A tyrosine sits next to a proline in one helix of the target, an RpiB/LacA/LacB family sugar-phosphate isomerase from Abiotrophia defectiva. The binder is a nanobody, and the structures and binding effects described here are all inferred by computation, not observed in experiments.

Target sequence: MKLYITGDHQAQPYLACLKENLNAQPNTFDIEWIDPEEALDPINRYHSLALKTAADPESFGVIIEEFGMASFMIATKTKGLIATTVSDERTAYMSRQHNNAHLITIGPELVSIPQAMRIIKSFLAADYDGGRHQIRVDMLNALC

Starting nanobody: EVQLVESGGGLVQAGGSLRLSCVASGILLEGALHAWYRQPPGNERDWVATILDDLTAYADSVKGRFTVSRDNAKNTLYLQMNSLEPEDTATYYCWDKEYQIWGQGTLVTVSS

Predicted complex (target, then binder):
């Protein structure tokens, strides 16, 4: 399964450390780090990642920037994608399990590197529990 | 008063080495994310290296040549710079993420 991760160039010290430590841990995901390129503005970079994630229902996305709010707002405007901004492991897990989220945003101004790693692991470890949640998920997807 | 003070800069020949120091006062370096940046003459400040306890990361341009470390007893951050090149000429700054403060910088000039 594919995991796309990107962030903001201003978070570069944080992203570099997160990358080294995620790559050093055992995982079952094919992680694609999308470099914050100078040629792509943040709005288009976050939107492009959201579109990639929405186009592949077996994929997931993580956006790491400032407080996680701008990327969250951009991701929620992407049709067919449920996204959540998170600052803890439980919210990340439940967003996946109850809401079928495929993209989360994390703010390095709020969340330490070790906690971001725990958040990402919790998000990816959860499976969507369809059943009674599906009606709400369908309504969310119909809004855009 | 929270301060970061860099030292150890100077003039060095290409291929040489320098060790920069960043002494912190008013805060503890242990358990927090710190970074070295550099600003080449006439250019923007570029990220060089990050340290958070035992976790480190380096810009591609300095990997294998630079080493960041910290001495918690001395509350001092270090940057060991080996195999220096003229392109490493810059003012080097240490940075604390929690308080978002910078040191005053120390100038490193690498002559060919």
């Amino acid at each position: 399964m594919k995991l796309y991760i990107t962030g903001d160039h201003q978070a570069q010290p944080y992203l570099a450390c997160l990358k080294e430590n995620l790559n050093a841990q055992p995982n079952t995901f094919d992680i694609e780090w999308i470099d914050p390129e100078e040629a792509l503005d943040p709005i288009n970079r976050y939107h492009s990642l959201a579109l990639k994630t929405a186009a592949d229902p077996e994929s997931f996305g993580v956006i790491i920037e400032e407080f996680g709010m701008a990327s969250f707002m951009i991701a929620t405007k992407t049709k067919g994608l449920i996204a959540t901004t998170v600052s803890d492991e439980r919210t990340a897990y439940m967003s996946r399990q109850h809401n079928n989220a495929h993209l989360i945003t994390i703010g390095p101004e709020l969340v330490s590197i070790p906690q971001a790693m725990r958040i990402i692991k919790s998000f990816l470890a959860a499976d969507y529990d369809g059943g009674r949640h599906q009606i709400r998920v369908d309504m969310l997807n119909a809004l855009c | 008063e929270v301060q970061l003070v860099e030292s150890g800069g100077g003039l060095v020949q290409a291929g040489g080495s320098l060790r920069l120091s960043c002494v912190a006062s008013g805060i503890l370096l242990e358990g927090a994310l710190h970074a070295w940046y550099r600003q080449p003459p006439g250019n923007e400040r570029d990220w060089v290296a990050t340290i958070l306890d035992d976790l480190t990361a380096y810009a591609d341009s300095v990997k294998g040549r630079f080493t960041v470390s910290r001495d918690n007893a001395k509350n001092t951050l270090y940057l060991q710079m080996n195999s220096l090149e003229p392109e490493d000429t810059a003012t080097y700054y240490c940075w604390d993420k929690e308080y978002q403060i910078w040191g005053q910088g120390t100038l490193v000039t690498v002559s060919s």

Residues are numbered sequentially along each chain, without an antibody numbering scheme. Every substitution is in the nanobody, and each mutant is compared with the parent sequence, the best design up to that point.

The first substitution is K97W in CDR3. The original lysine has no contacts to assign, because the starting design cannot be placed reliably on the target. Predicted binding is stronger, and W97 is carried forward. The tryptophan lies against the target's A11, Y14 and P108, a largely nonpolar patch that probably suits a broad ring better than a flexible, charged chain.

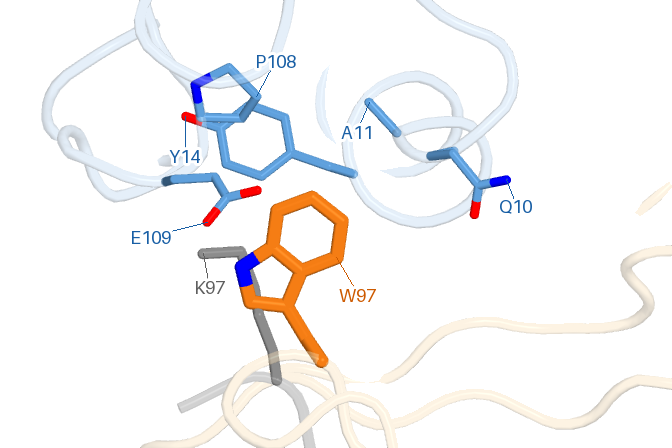
K97W with target residues Q10, A11, Y14, P108 and E109, showing the old side chain in gray, the new one in orange and the target's residues in blue. Each close-up shows one of several predicted models, with close polar atoms joined by dashes; a bond that most other predictions lack is treated as absent in the text.

T56K changes a CDR2 threonine that only grazes the target's C17 and E20. Predicted binding is essentially unchanged, so T56 stays. The lysine brushes those residues and N21, while the binder's L52 gains contact with target P114. No salt bridge to E20 appears: a nearby opposite charge does not guarantee one.

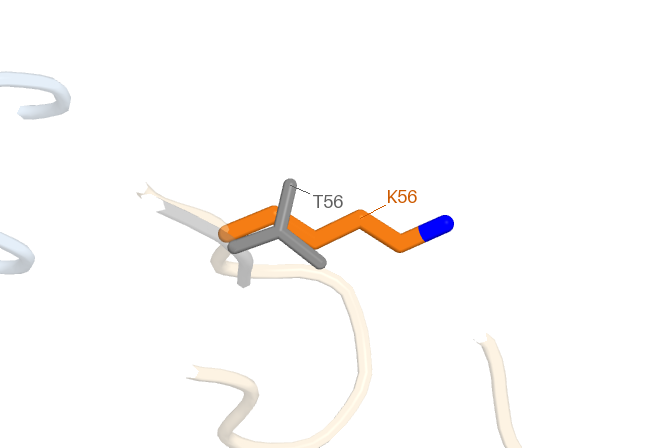
T56K, with no target residue close enough to be drawn.

L55A shortens a CDR2 leucine that rests on the target's N21, I113 and P114. This mutant is expected to be a much weaker binder and is dropped. It has no dependable pose, perhaps because alanine cannot cover the nonpolar surface that leucine reaches.

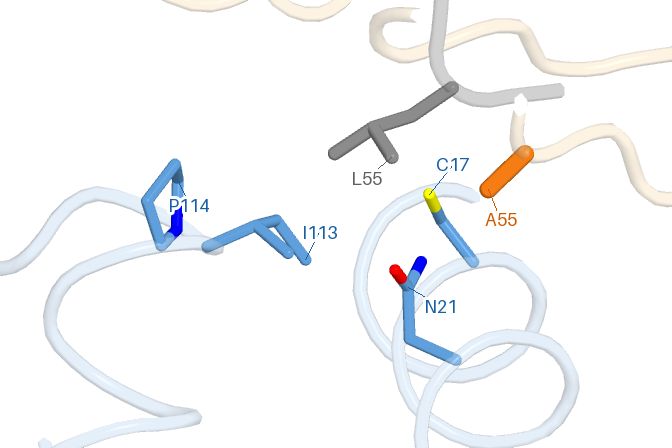
L55A with target residues C17, N21, I113 and P114.

Also in CDR2, L52G removes a side chain that contacts target I113. Predicted binding is far weaker, and the parent sequence stands. The model no longer settles on a placement. Glycine offers no side chain and loosens the backbone, either of which could be responsible.

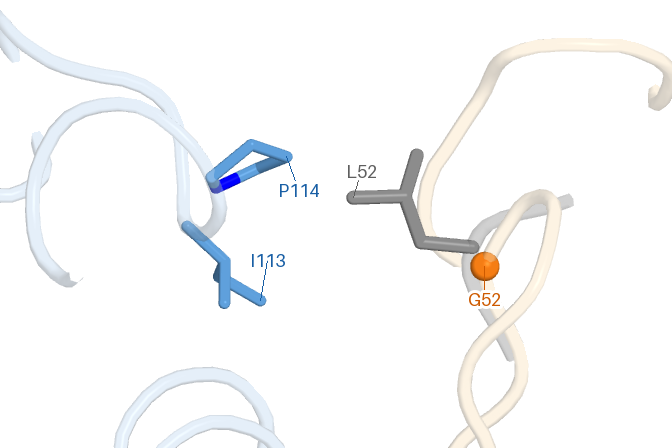
L52G with target residues I113 and P114.

In CDR1, L33 touches the target's Y14 and I113, and L33I swaps it for its isomer. The result is expected to be a much weaker binder, so leucine remains. No reliable complex emerges. Isoleucine is similarly hydrophobic but branches closer to the backbone, which suggests that shape matters here.

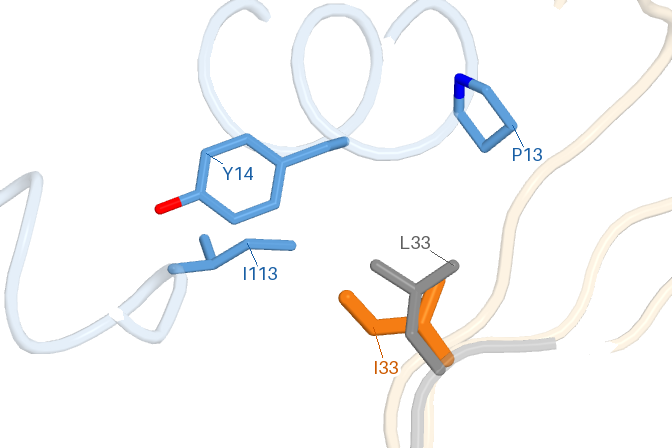
L33I with target residues P13, Y14 and I113.

W95F trims the aromatic side chain at the base of CDR3, where tryptophan leans on target P13. Predicted binding holds level, and W95 is retained. Phenylalanine makes no consistent contact with the target, so the tryptophan's contact seems to contribute little.

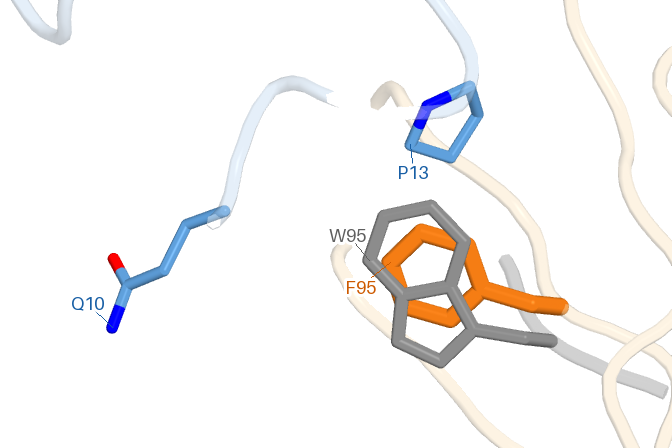
W95F with target residues Q10 and P13.

T50Y replaces a CDR2 threonine that hydrogen-bonds to the backbone of target P13 and sits against P13 and C17. Predicted binding becomes much weaker, and the substitution is discarded. The mutant lacks a trustworthy pose. Tyrosine keeps a hydroxyl, but at the end of a ring that is probably too large to fit so near the helix.

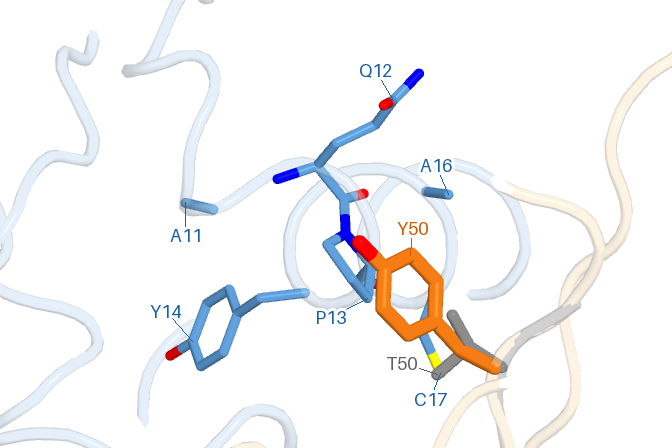
T50Y laid onto the parent's pose, with target residues A11, Q12, P13, Y14, A16 and C17.

A57L enlarges a CDR2 alanine that faces the target's A16, C17 and E20. The mutant is expected to be a far weaker binder, leaving A57 in place. Its position on the target is uncertain, plausibly because leucine needs more room than the helix leaves.

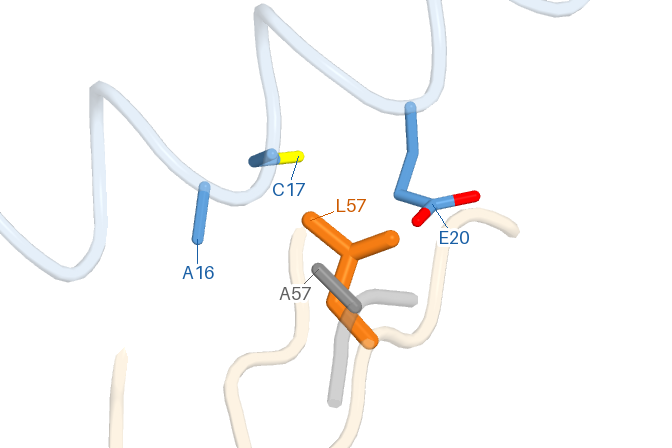
A57L with target residues A16, C17 and E20.

L33Y puts an aromatic ring in place of the CDR1 leucine that meets target Y14 and I113. Predicted binding is much weaker, and the parent sequence is kept. As with isoleucine, no convincing pose forms. Both a rearranged side chain and a larger one fare badly, pointing to a close fit around leucine.

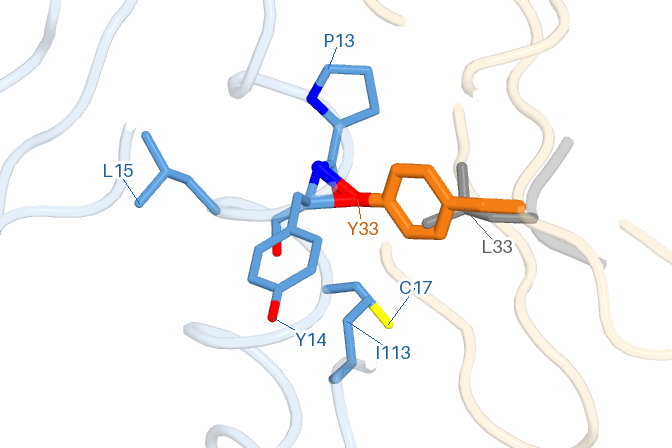
L33Y with target residues P13, Y14, L15, C17 and I113.

L52A cuts the leucine beside target I113 down to a methyl group. This mutant is expected to be a stronger binder and becomes the parent sequence. Alanine only skims I113. Elsewhere, the backbone of binder T56 gains a hydrogen bond to target N21, while binder A35 and Y37 lose contact with P13. The nanobody may be seated a little differently, with alanine avoiding glycine's flexibility, but the contacts alone do not explain the gain.

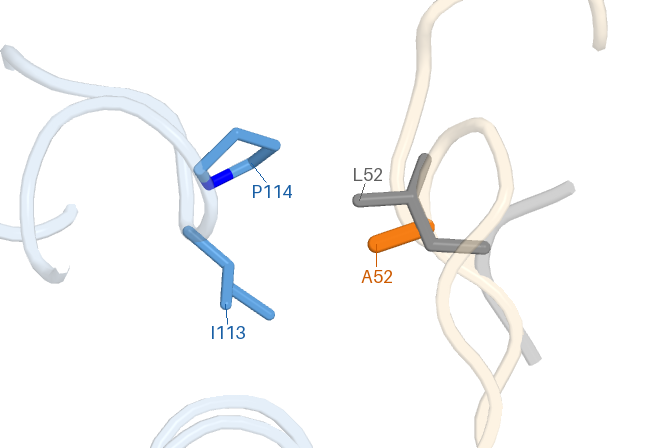
L52A with target residues I113 and P114.

A52M lengthens that new alanine, which has just a light touch on target I113. Predicted binding is about the same, so A52 stays. Methionine reaches the target's S112 and I113 without apparent benefit. Since a long, flexible chain does as well as a methyl group, size alone cannot account for this position's preferences.

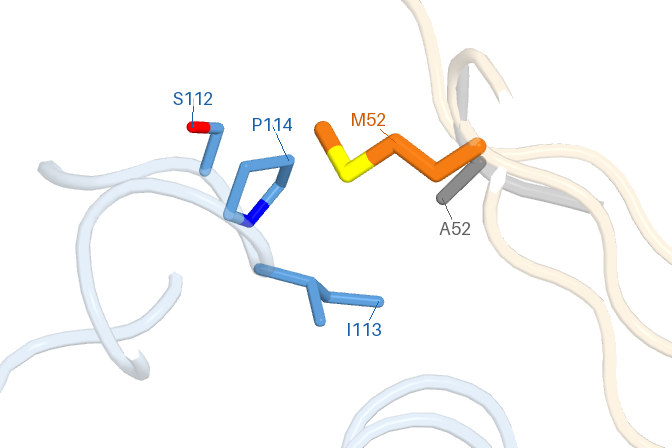
A52M with target residues S112, I113 and P114.

L55E introduces a negative charge where leucine covers the target's N21, I113 and P114. Predicted binding is far weaker, and glutamate is not adopted. The mutant cannot be placed with confidence. A carboxylate is likely a poor partner for the hydrocarbon surfaces of isoleucine and proline.

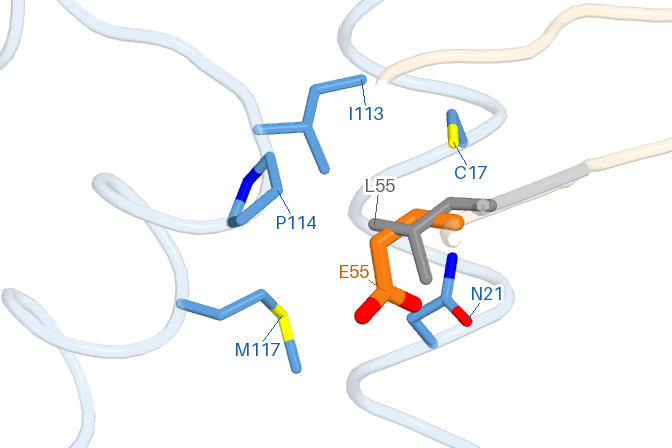
L55E with target residues C17, N21, I113, P114 and M117.

L55G takes away the same leucine's side chain, which spans target N21, I113 and P114. A weaker binder is expected, and L55 remains. Glycine just brushes target C17. The binder's L33 loses I113, T50 loses C17 and T56 loses its hydrogen bond to N21. In exchange, binder D54 hydrogen-bonds to N21, and A35 and Y37 return to P13. This rearrangement may soften the loss of leucine's packing, though the milder result than with alanine also comes from a different parent sequence.

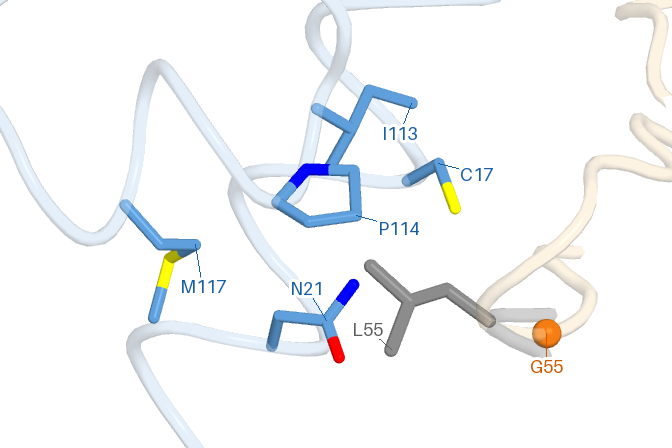
L55G with target residues C17, N21, I113, P114 and M117.

T50S removes a methyl group from the threonine that hydrogen-bonds to the target's P13 backbone and touches C17. Predicted binding is weaker, so threonine is kept. Serine preserves the hydrogen bond but loses C17. The binder's W97 also loses target Y14, while Y37 gains P13. The position appears to need both a compact hydroxyl and a little nonpolar bulk.

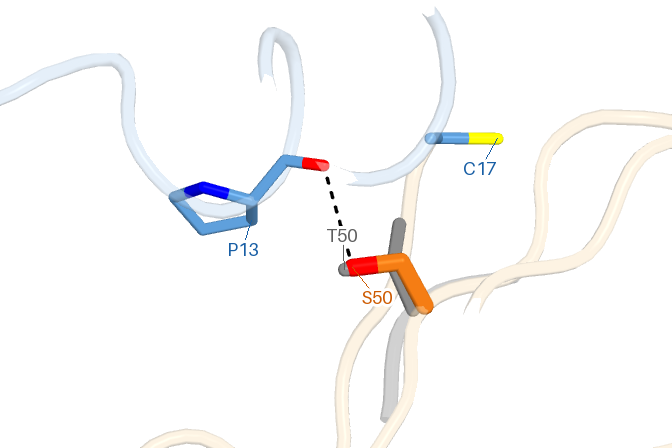
T50S with target residues P13 and C17.

Q100K alters a CDR3 glutamine that has no persistent contact with the target. The mutant is expected to be a much stronger binder, and K100 joins the parent sequence. The lysine forms a salt bridge with target E109, and the binder's W97 now rests on E109 too. The charge pair probably helps secure CDR3 against this target loop.

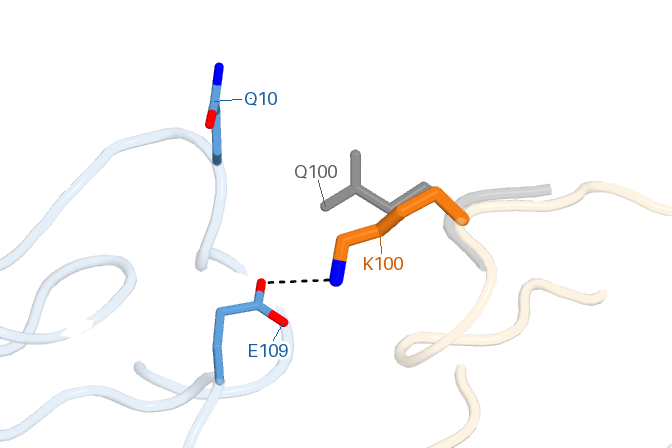
Q100K with target residues Q10 and E109.

A57G removes the methyl group that now lies against target C17 and E20. There is no appreciable change in predicted binding, and alanine stays. Glycine keeps only a faint contact with both residues, while binder W97 picks up target P13. Being small seems to matter more here than the methyl's own packing.

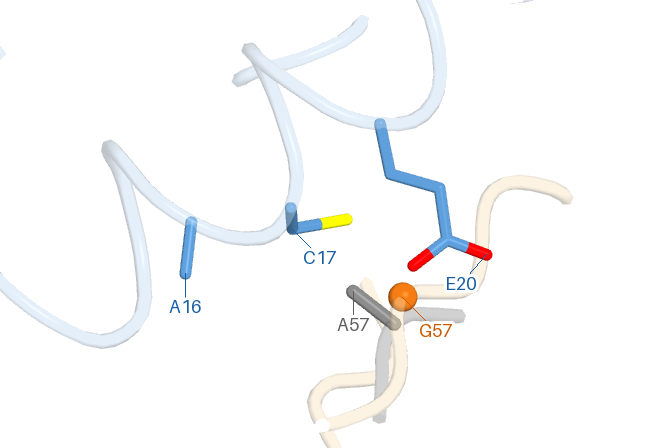
A57G with target residues A16, C17 and E20.

W97K restores the original lysine where tryptophan now covers the target's A11, Y14, P108 and E109. Predicted binding is much weaker, so W97 is retained. Lysine touches P108 and hydrogen-bonds to its backbone, and binder Y37 gains target P13, but position 97 no longer reaches A11, Y14 or E109. The ring's broad coverage appears to be worth more than that hydrogen bond, even with K100 present.

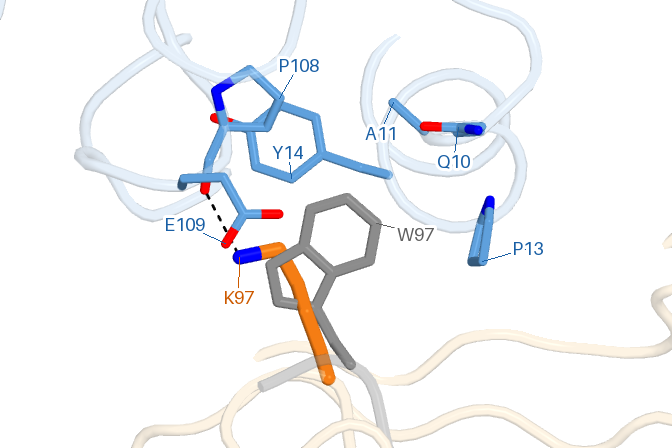
W97K with target residues Q10, A11, P13, Y14, P108 and E109.

A57W places tryptophan at the alanine that contacts target C17 and E20. This mutant is expected to be a far weaker binder and is set aside. No credible pose remains. Taken with the leucine and glycine results, this suggests that the helix leaves little space at position 57.

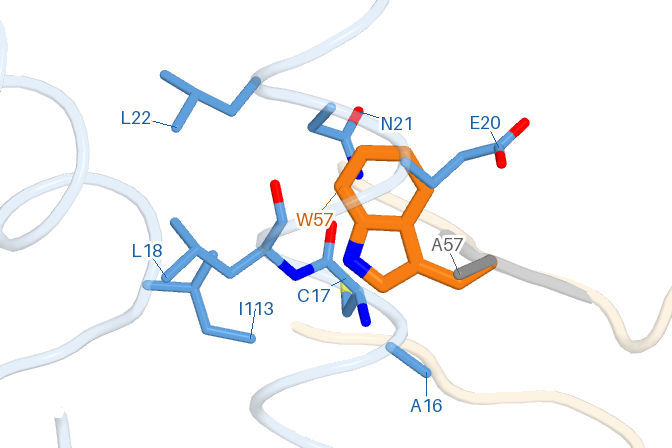
A57W laid onto the parent's pose, with target residues A16, C17, L18, E20, N21, L22 and I113.

The best design overall carries K97W, L52A and Q100K. Its predicted binding is much stronger than that of the starting nanobody, although the modelled interface is only moderately certain.

Final nanobody: EVQLVESGGGLVQAGGSLRLSCVASGILLEGALHAWYRQPPGNERDWVATIADDLTAYADSVKGRFTVSRDNAKNTLYLQMNSLEPEDTATYYCWDWEYKIWGQGTLVTVSS

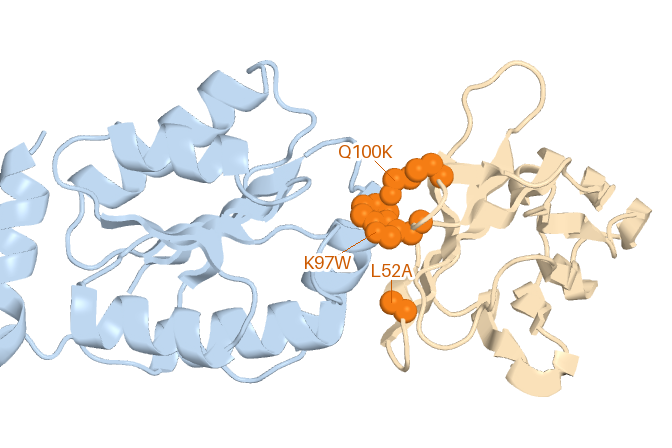
The final complex, with the target in pale blue, the binder in pale orange and the side chains that differ from the start as orange spheres.

For this target, the predictions favor a broad aromatic side chain at binder position 97, covering the target's A11, Y14 and P108, and a lysine at 100 to pair with E109. They favor leucine at 33 against target Y14 and I113, and leucine at 55 against N21, I113 and P114. Along the target helix, threonine at 50 supplies both a hydrogen bond to the P13 backbone and packing on C17, while position 57 needs a small residue, alanine or glycine. Alanine and methionine serve about equally at 52.

Positions 56 and 95 tolerate the one replacement tried at each. The final model also has the binder's framework W47 on target Q12, P13 and A16, its K63 in a salt bridge with E20, and its D53 against P114, but no mutant tests their importance. The predictions argue against bulk at 50 or 57, serine at 50, glycine at 52, a shortened or acidic side chain at 55, isoleucine or tyrosine at 33, and lysine in place of the ring at 97.